# A nanobody against an Actinomycetes N-acetyltransferase domain

Target sequence: MHRQGHRFRCVAAVVDMATHALGLHRIQAATLVHNAASQTVLKRSGFERIGVAPSYLQIAGEWQDHVLFQRILF

Starting nanobody (VHH): QVQLVESGGGSVQAGGSLRLSCAASGVIPGEIYMGWFRQAPGKQREFVAAILWRSGKTYYADSVKGRFTITRDNAKNTMYLQMDSLKPEDTAVYYCNADRYIGGIYIPLYWGQGTQVTVSS

The two are predicted to dock like this:
């Protein structure tokens, strides 16, 4: 019951907006280190893993490590 | 195009209060994770507080819990940071940001230019 297609399309829309409307050279994305589905969406969306950020965001009352990804847009 | 504009910074004596505002111009699509970060001279930028726009769930750094309160006003597209019981160590440039949130993925897209907060002893 994996709804990855919706998230993939949403990420693609963000990439398009960042490139076309915002004119950004680079964007970054983060997801939990144990969230394999989100990491797969980012990899399929052309993002490259660049490292782990310890205690990056507080989720459910606890600071959580995130995997950081980037995409170079132009 | 969305822009974030901070205001409300200034100088205050220890024990005083300030209220920061972060107004978003334009329509921000989707779920937004909005937050405040701060950076003192010679230090790394650090997380202060954040709010998930739709749910209203809030998050705070341990160093500010009980003293700072983040809120939102949907009608004005504005986030606020009420800072009470200010200490000299709260002195920093405060930045607001907005991340596009897509089911477990956080994409930082928008940052303000920052507003200075100075707390004198």
């Amino acid at each position: 019951m994996h709804r990855q297609g919706h998230r993939f399309r949403c990420v693609a829309a963000v990439v398009d907006m960042a490139t076309h409307a915002l004119g950004l050279h680079r964007i970054q994305a983060a997801t939990l280190v144990h969230n394999a589905a989100s990491q797969t969406v980012l990899k399929r969306s052309g993002f490259e893993r660049i490292g782990v950020a310890p205690s990056y965001l507080q989720i459910a009352g606890e600071w959580q490590d995130h995997v950081l990804f980037q995409r170079i847009l132009f | 195009q969305v822009q974030l504009v901070e205001s409300g910074g200034g100088s205050v004596q220890a024990g005083g209060s300030l209220r920061l505002s972060c107004a978003a111009s334009g329509v921000i699509p989707g779920e937004i994770y909005m937050g405040w970060f701060r950076q003192a001279p010679g230090k790394q930028r650090e997380f202060v507080a954040a709010i998930l726009w739709r749910s209203g769930k809030t998050y705070y750094a341990d160093s500010v819990k009980g003293r700072f309160t983040i809120t939102r006003d949907n009608a004005k597209n504005t986030m606020y940071l009420q800072m009470d019981s200010l200490k000299p160590e709260d002195t920093a440039v405060y930045y607001c940001n907005a991340d596009r949130y897509i089911g477990g993925i956080y994409i930082p897209l928008y940052w303000g230019q920052g507003t200075q907060v100075t707390v004198s002893s």

The target was an N-acetyltransferase domain-containing protein from Actinomycetes. Its binding site combined a largely nonpolar helical surface with the edge of a β-strand. Every structure and binding verdict here is a prediction from a modelled interface, not a measurement. Residues are numbered sequentially along each chain, without an antibody numbering scheme.

The starting binder relied mainly on its third complementarity-determining region, CDR3. Its I102 rested against target R7, C10 and V11, and its I105 against target S38, V41 and L42. Binder R100, I107 and L109 gathered around target V14, while the backbones of binder G103, G104 and Y106 hydrogen-bonded to target R7, T31 and A30, respectively.

Each mutant was built on the best design so far, the incumbent, and compared with it.

## Y59S, G103N and L109M

Set against the starting design, the Y59S/G103N/L109M mutant was predicted to bind less well. Binder Y59, in CDR2, had only grazed target Q58, whereas G103 and L109 had engaged the helix bearing target R7 and V14. The mutant could not be placed reliably, and none of its substitutions could be singled out.

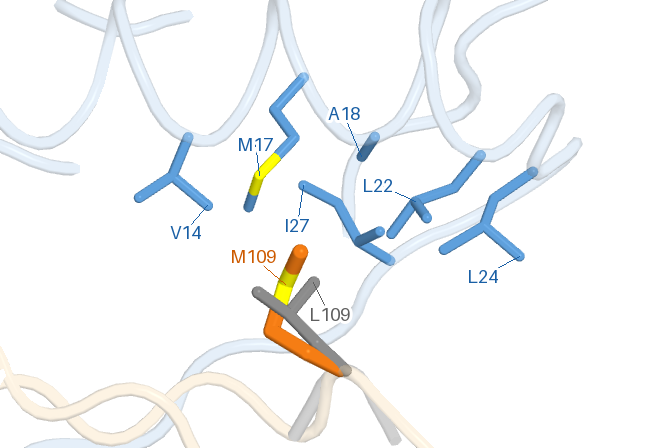
Binder L109M beside target V14, L22 and L24, with the old side chain in gray, the new one in orange and target residues in blue. These views use one predicted model apiece and draw its polar contacts as dashes; the text goes by what most predictions agree on, which may be fewer bonds.

## Y59W, G104E and I105P

The Y59W/G104E/I105P mutant looked like a step backward in predicted binding, and its position on the target was uncertain. Proline restricts the backbone and probably could not reproduce isoleucine's fit against target V41 and L42. The larger side chains at binder positions 59 and 104 may also have contributed.

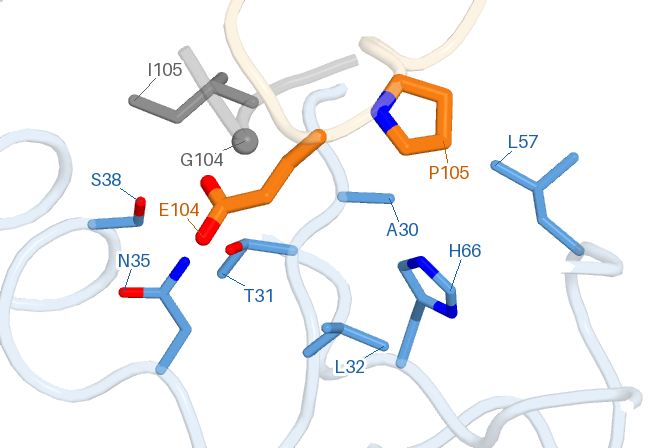
Binder I105P and G104E, overlaid on the earlier design's pose, near target T31, N35 and S38.

## G103R, Y106K and Y110S

With G103R, Y106K and Y110S, predicted binding diminished. Binder Y106 had lain against target L57 and I59, and binder Y110 against target L22. No dependable arrangement emerged, but exchanging both rings for charged or small polar groups plausibly left those nonpolar patches uncovered.

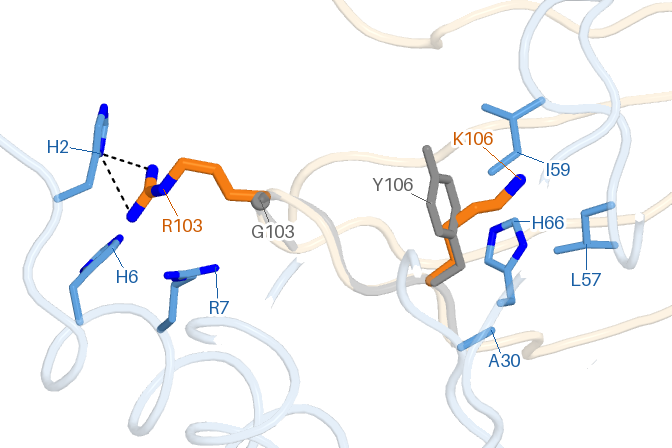
Binder Y106K and G103R with target R7, A30, L57 and I59.

## G103W and G104L

The G103W/G104L mutant was computed to be inferior to the incumbent and had no well-defined binding mode. Both glycines had engaged the target through their backbones. Glycine permits turns that other residues resist, so two bulky replacements may have distorted or crowded the loop.

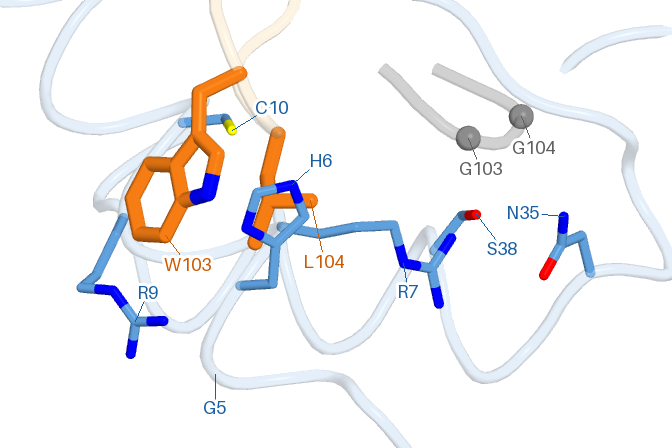
Binder G104L and G103W, overlaid on the earlier design's pose, near target R7, C10, N35 and S38.

## L109W

On its own, L109W looked like a setback for modelled binding. The leucine had rested on target V14, and the tryptophan mutant found no convincing placement. Since both side chains are hydrophobic, the size or shape of the indole was the likely difficulty.

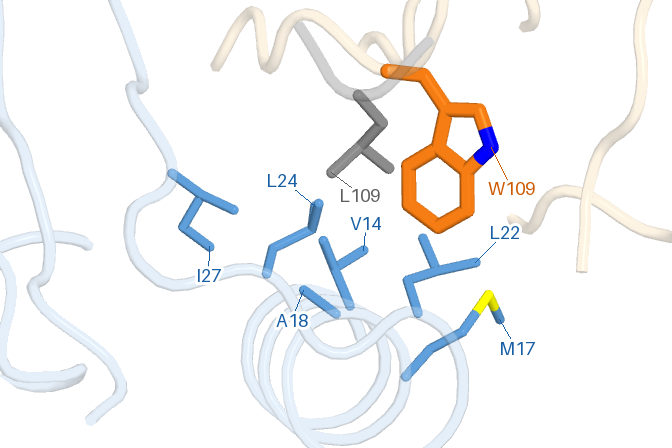
Binder L109W among target V14, M17, A18, L22, L24 and I27.

## Y59T

The Y59T substitution enhanced predicted binding. Where tyrosine had merely brushed target Q58, threonine settled against it and hydrogen-bonded to its backbone, presumably because the shorter side chain held a hydroxyl at a suitable distance. Elsewhere, binder D62 gained a hydrogen bond to target W63, and binder L109 reached target L22. This mutant became the incumbent.

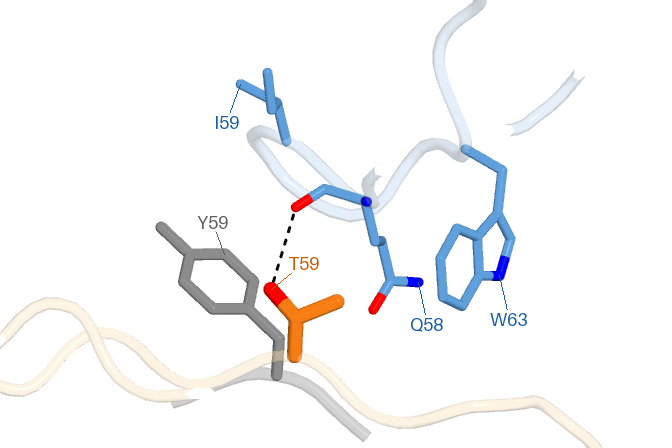
Binder Y59T with target Q58, I59 and W63.

## G103N and L109V

Against the new incumbent, the G103N/L109V mutant was predicted to be far inferior. Its contacts could not be assigned with confidence. Valine may have been too short to span target V14 and L22 as leucine had, or asparagine may have disturbed the backbone bond to target R7.

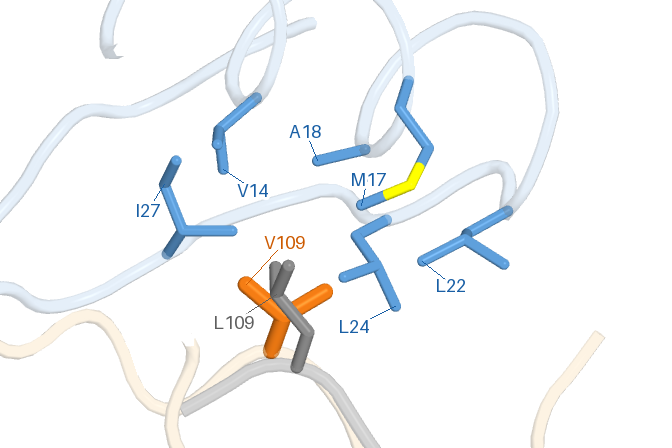
Binder L109V with target V14, L22, L24 and I27.

## T59Y, G104D and Y106T

The T59Y/G104D/Y106T mutant looked like a loss in computed binding. It gave up the threonine that had bonded to target Q58 and the ring that had covered target L57, while adding a charge near target T31. Without a trustworthy model of the complex, these effects could not be separated.

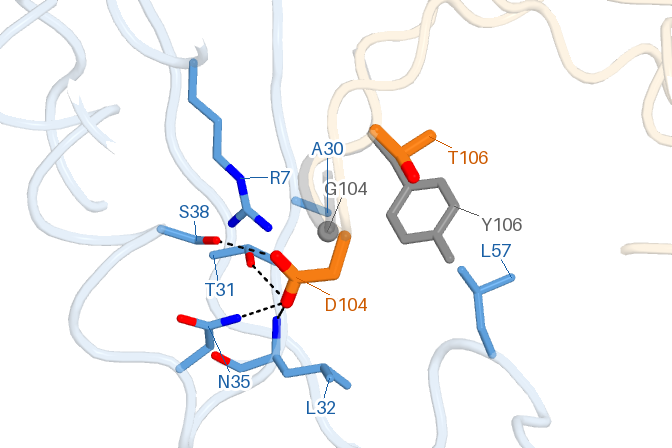
Binder G104D and Y106T with target R7, A30, T31 and L57.

## G103R and Y110N

Pairing G103R with Y110N reduced predicted binding and left the binder's placement unresolved. Arginine at binder position 103 may have been repelled by target R7, and asparagine was probably a poor substitute for an aromatic ring against target L22.

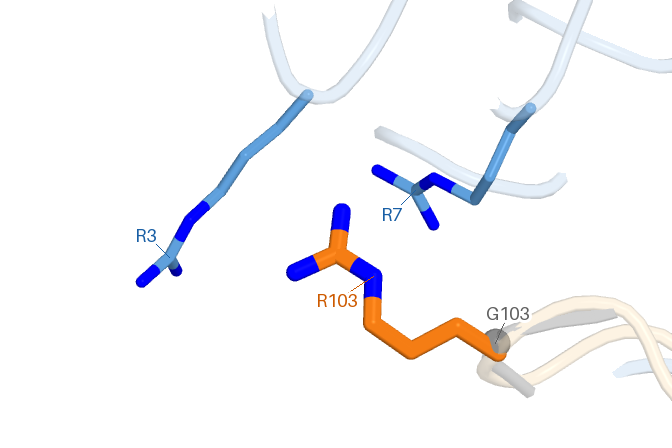
Binder G103R with target R3 and R7.

## Y33R, R54S and G104D

Compared with the incumbent, the Y33R/R54S/G104D mutant was predicted to be superior. Binder G104 had offered only a backbone hydrogen bond to target T31. The aspartate formed a salt bridge with target R7 and hydrogen bonds to target T31, N35, S38 and the backbone of L32. A carboxylate suits such a cluster of donors beside a positive charge.

In CDR1, Y33R gave up a contact with target L57, while binder position 54 in CDR2 had no lasting contact before or after. Binder P29 and I32 gained contact with target M17, and binder Y110 with target L24, but binder F47 and T59 released target W63 and Q58. The aspartate was the likeliest source of the gain, although it was not tested alone and had already appeared in a losing combination. All three substitutions were carried forward.

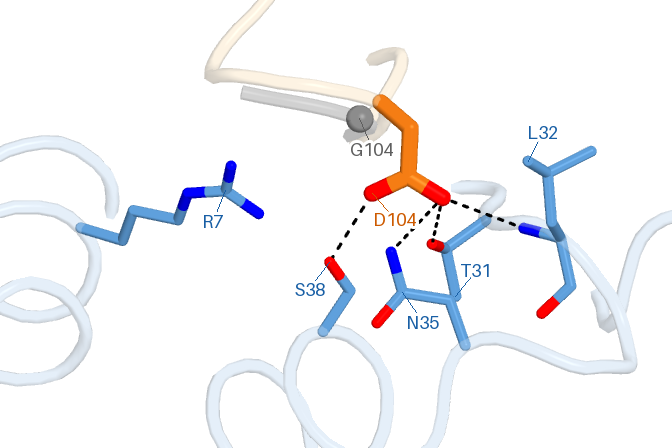
Binder G104D with target R7, T31, L32, N35 and S38.

## Y106P

The Y106P mutant looked like a large step backward in predicted binding and had no reliable fit. Binder Y106 had paired backbone to backbone with target A30 while its side chain lay on target L57. Proline lacks both an amide hydrogen and an aromatic ring, so it probably compromised both interactions.

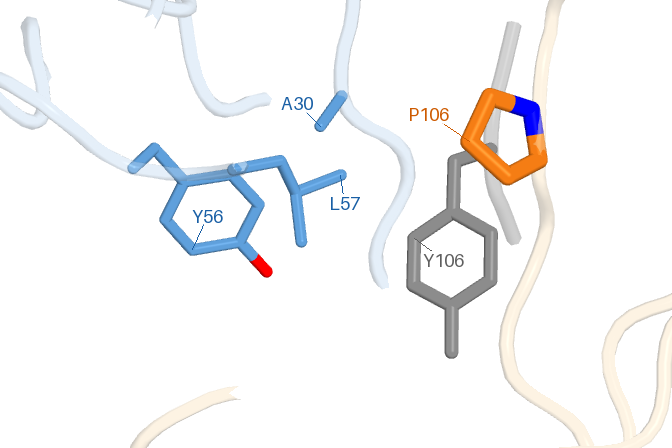
Binder Y106P with target A30, Y56 and L57.

## P108T

With P108T, modelled binding diminished. The proline had scarcely reached target Q28, whereas threonine made a backbone hydrogen bond with it, and binder F47 gained contacts with target L57 and W63. However, binder I32 left target M17, and binder D104 lost its bond to target L32 and its packing against N35, gaining a backbone bond to target T31. Extending the strand pairing may have pulled the loop from a better position.

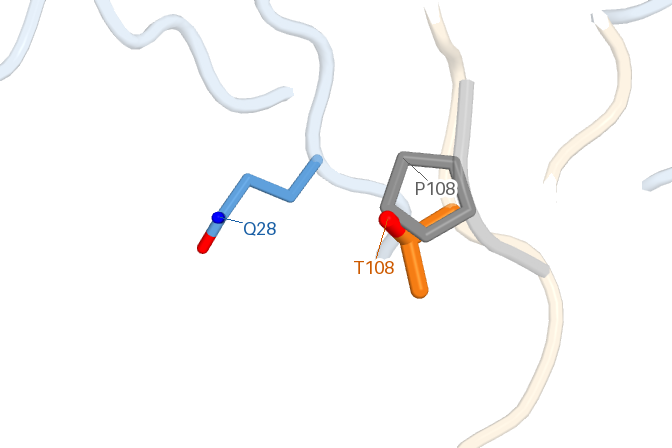
Binder P108T with target Q28.

## R100D and Y106L

The R100D/Y106L mutant was computed to bind far less well than the incumbent, and its orientation remained uncertain. Arginine's long side chain had leaned on target V14, a role for which a short carboxylate seems ill suited. Leucine kept binder position 106 hydrophobic but may have matched target L57 less well than a flat ring.

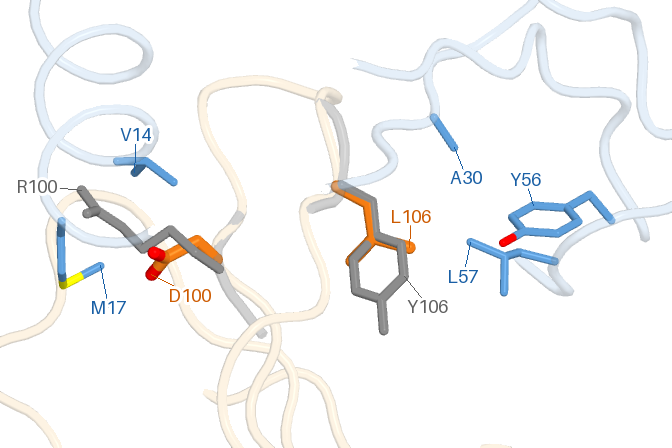
Binder Y106L and R100D with target V14, M17, A30 and L57.

## I102V and Y110F

The I102V/Y110F mutant looked like an improvement in predicted binding. Valine kept isoleucine's contacts with target R7, C10 and V11. Phenylalanine touched both target L22 and L24, where the incumbent's tyrosine had reached only L24, suggesting that a ring without a hydroxyl better suited this nonpolar patch. Binder D104 lost some packing but retained its polar bonds. Both substitutions were kept, their separate effects unknown.

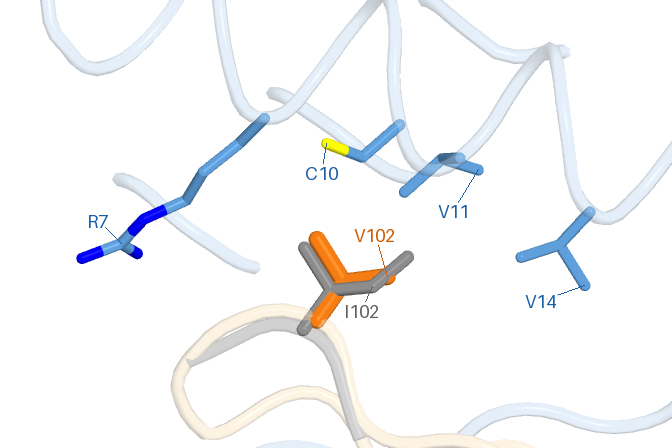
Binder I102V with target R7, C10, V11 and V14.

## D104Q and Y106Q

Together, D104Q and Y106Q sharply diminished predicted binding. Binder Q106 preserved the contacts with target A30 and L57 and added a hydrogen bond to target Y56. Binder Q104 still bonded to target T31 and N35, but lost the salt bridge to R7 and the bonds to S38 and L32. Some CDR1 and framework contacts also disappeared. The missing carboxylate seemed the more probable cause.

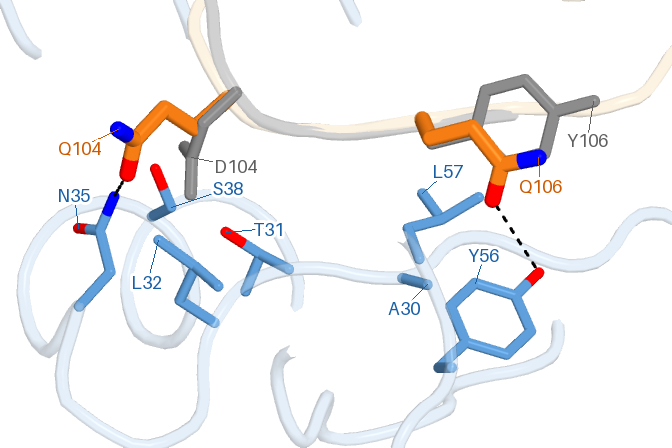
Binder D104Q and Y106Q with target A30, T31, N35, Y56 and L57.

## V102I and D104G

Set against the incumbent, the double reversion V102I/D104G was predicted to be far inferior. Isoleucine touched the same target residues as valine, but glycine reduced the aspartate's network to a backbone bond with target T31. Earlier contacts of binder F47, T59 and G103 returned, while others from P29, I32 and Q44 were lost. The comparison again suggested that D104 mattered greatly.

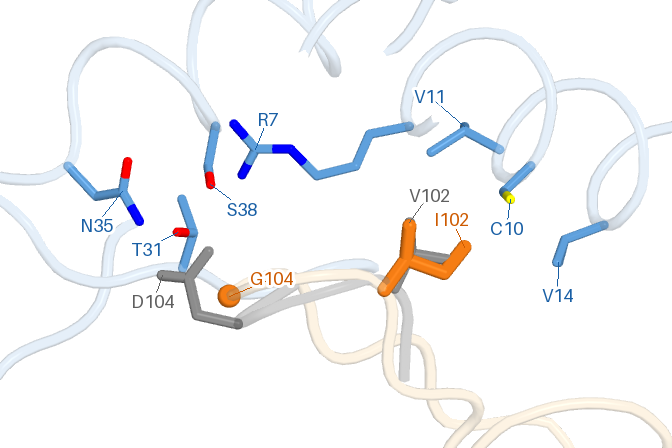
Binder D104G and V102I with target R7, C10, V11, T31, N35 and S38.

## I32L and M34L

The CDR1 mutant I32L/M34L looked like a step forward in computed binding and became the incumbent. Binder L32 kept isoleucine's contact with target M17 but lost that with target L22, and binder position 34 had no persistent target contact in either form. The contacts did not explain the gain.

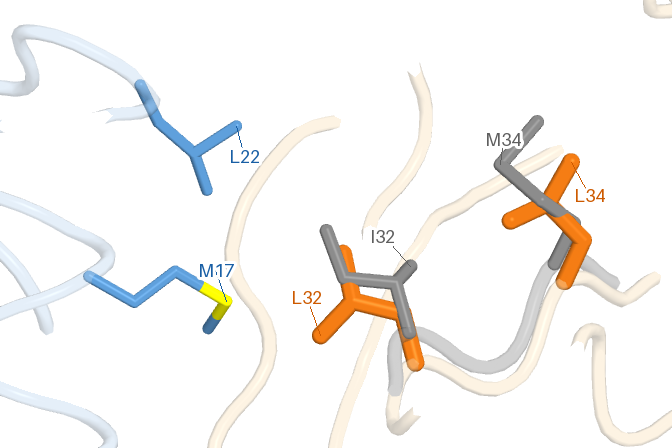
Binder I32L and M34L with target M17 and L22.

## P29N and D104N

With P29N and D104N, predicted binding weakened. Binder N29 stayed against target M17 but lost proline's contact with target L22. Binder N104, although close to aspartate in shape, only skimmed target A30, T31 and N35. This suggested that the polar network depended on the negative charge, though the CDR1 substitution may have shared in the loss.

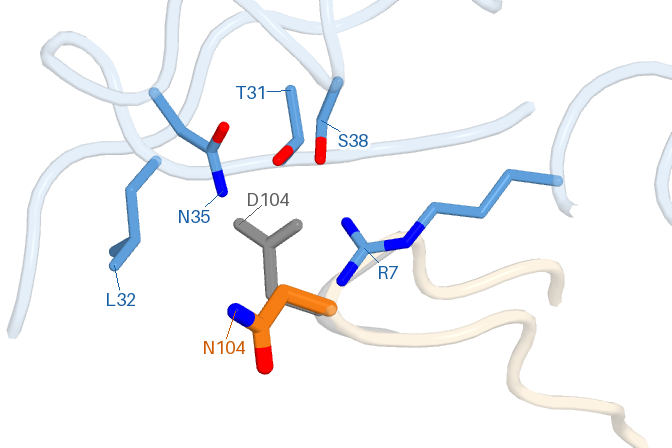
Binder D104N with target R7, T31, L32, N35 and S38.

## Y101I and D104Y

The Y101I/D104Y mutant was predicted to bind far less well than the incumbent and could not be positioned with confidence. Binder Y101 had made only glancing contact with target L57. The likelier problem was tyrosine at binder position 104, which removed the charge partner of target R7 and added considerable bulk.

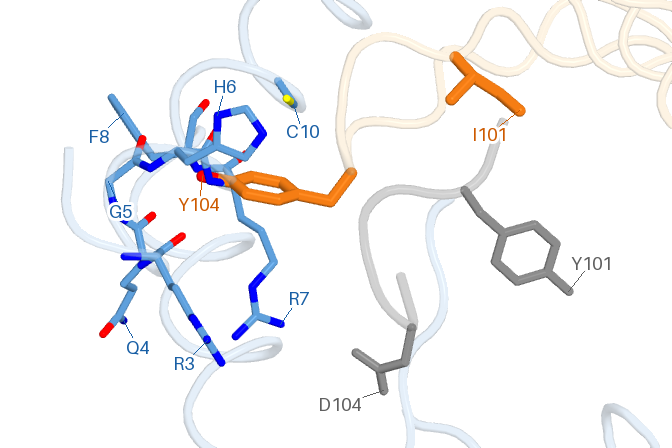
Binder D104Y and Y101I, overlaid on the earlier design's pose, near target H6, R7, F8 and C10.

## The resulting design

The best design overall was the incumbent established by I32L/M34L. It carried I32L, Y33R, M34L, R54S, Y59T, I102V, G104D and Y110F, and was predicted to bind far better than the starting nanobody, with a confidently modelled interface.

Final sequence: QVQLVESGGGSVQAGGSLRLSCAASGVIPGELRLGWFRQAPGKQREFVAAILWSSGKTTYADSVKGRFTITRDNAKNTMYLQMDSLKPEDTAVYYCNADRYVGDIYIPLFWGQGTQVTVSS

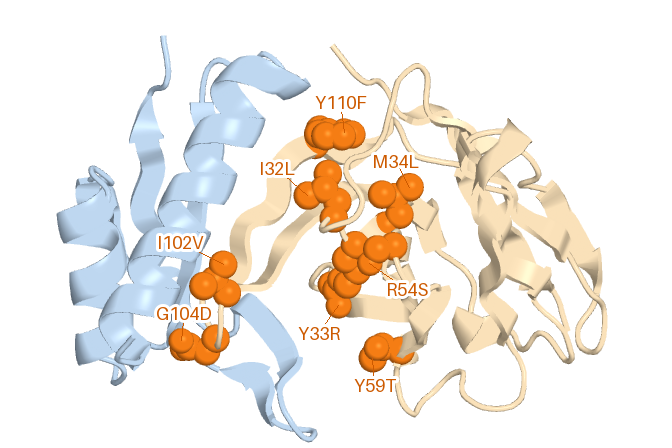
The whole final complex, with the target in pale blue, the binder in pale orange and side chains that differ from the start as orange spheres.

## What this target wants from a binder

The predictions favored a CDR3 with a small acidic anchor among hydrophobic neighbors. Aspartate at binder position 104 engaged target R7, T31, L32, N35 and S38, and every mutant that replaced it fared worse. Binder Y106 supplied backbone pairing with target A30 and a ring against target L57.

Around these, the models favored aliphatic side chains at binder positions 102, 105, 107 and 109, the long arm of R100 against target V14, and phenylalanine at 110 against target L22 and L24. Binder P29, E31 and L32 covered target M17, while framework Q44 and E46 met target W63. Threonine at binder position 59 helped when introduced, although its contacts did not persist.

The predictions disfavored proline at binder position 106, threonine in place of P108 and tryptophan at 109, each tested alone. Replacing G103, putting other residues at 106 or making 110 small and polar also accompanied losses, though only in combinations. An added hydrogen bond did not improve predicted binding when it came with a disturbed network around D104.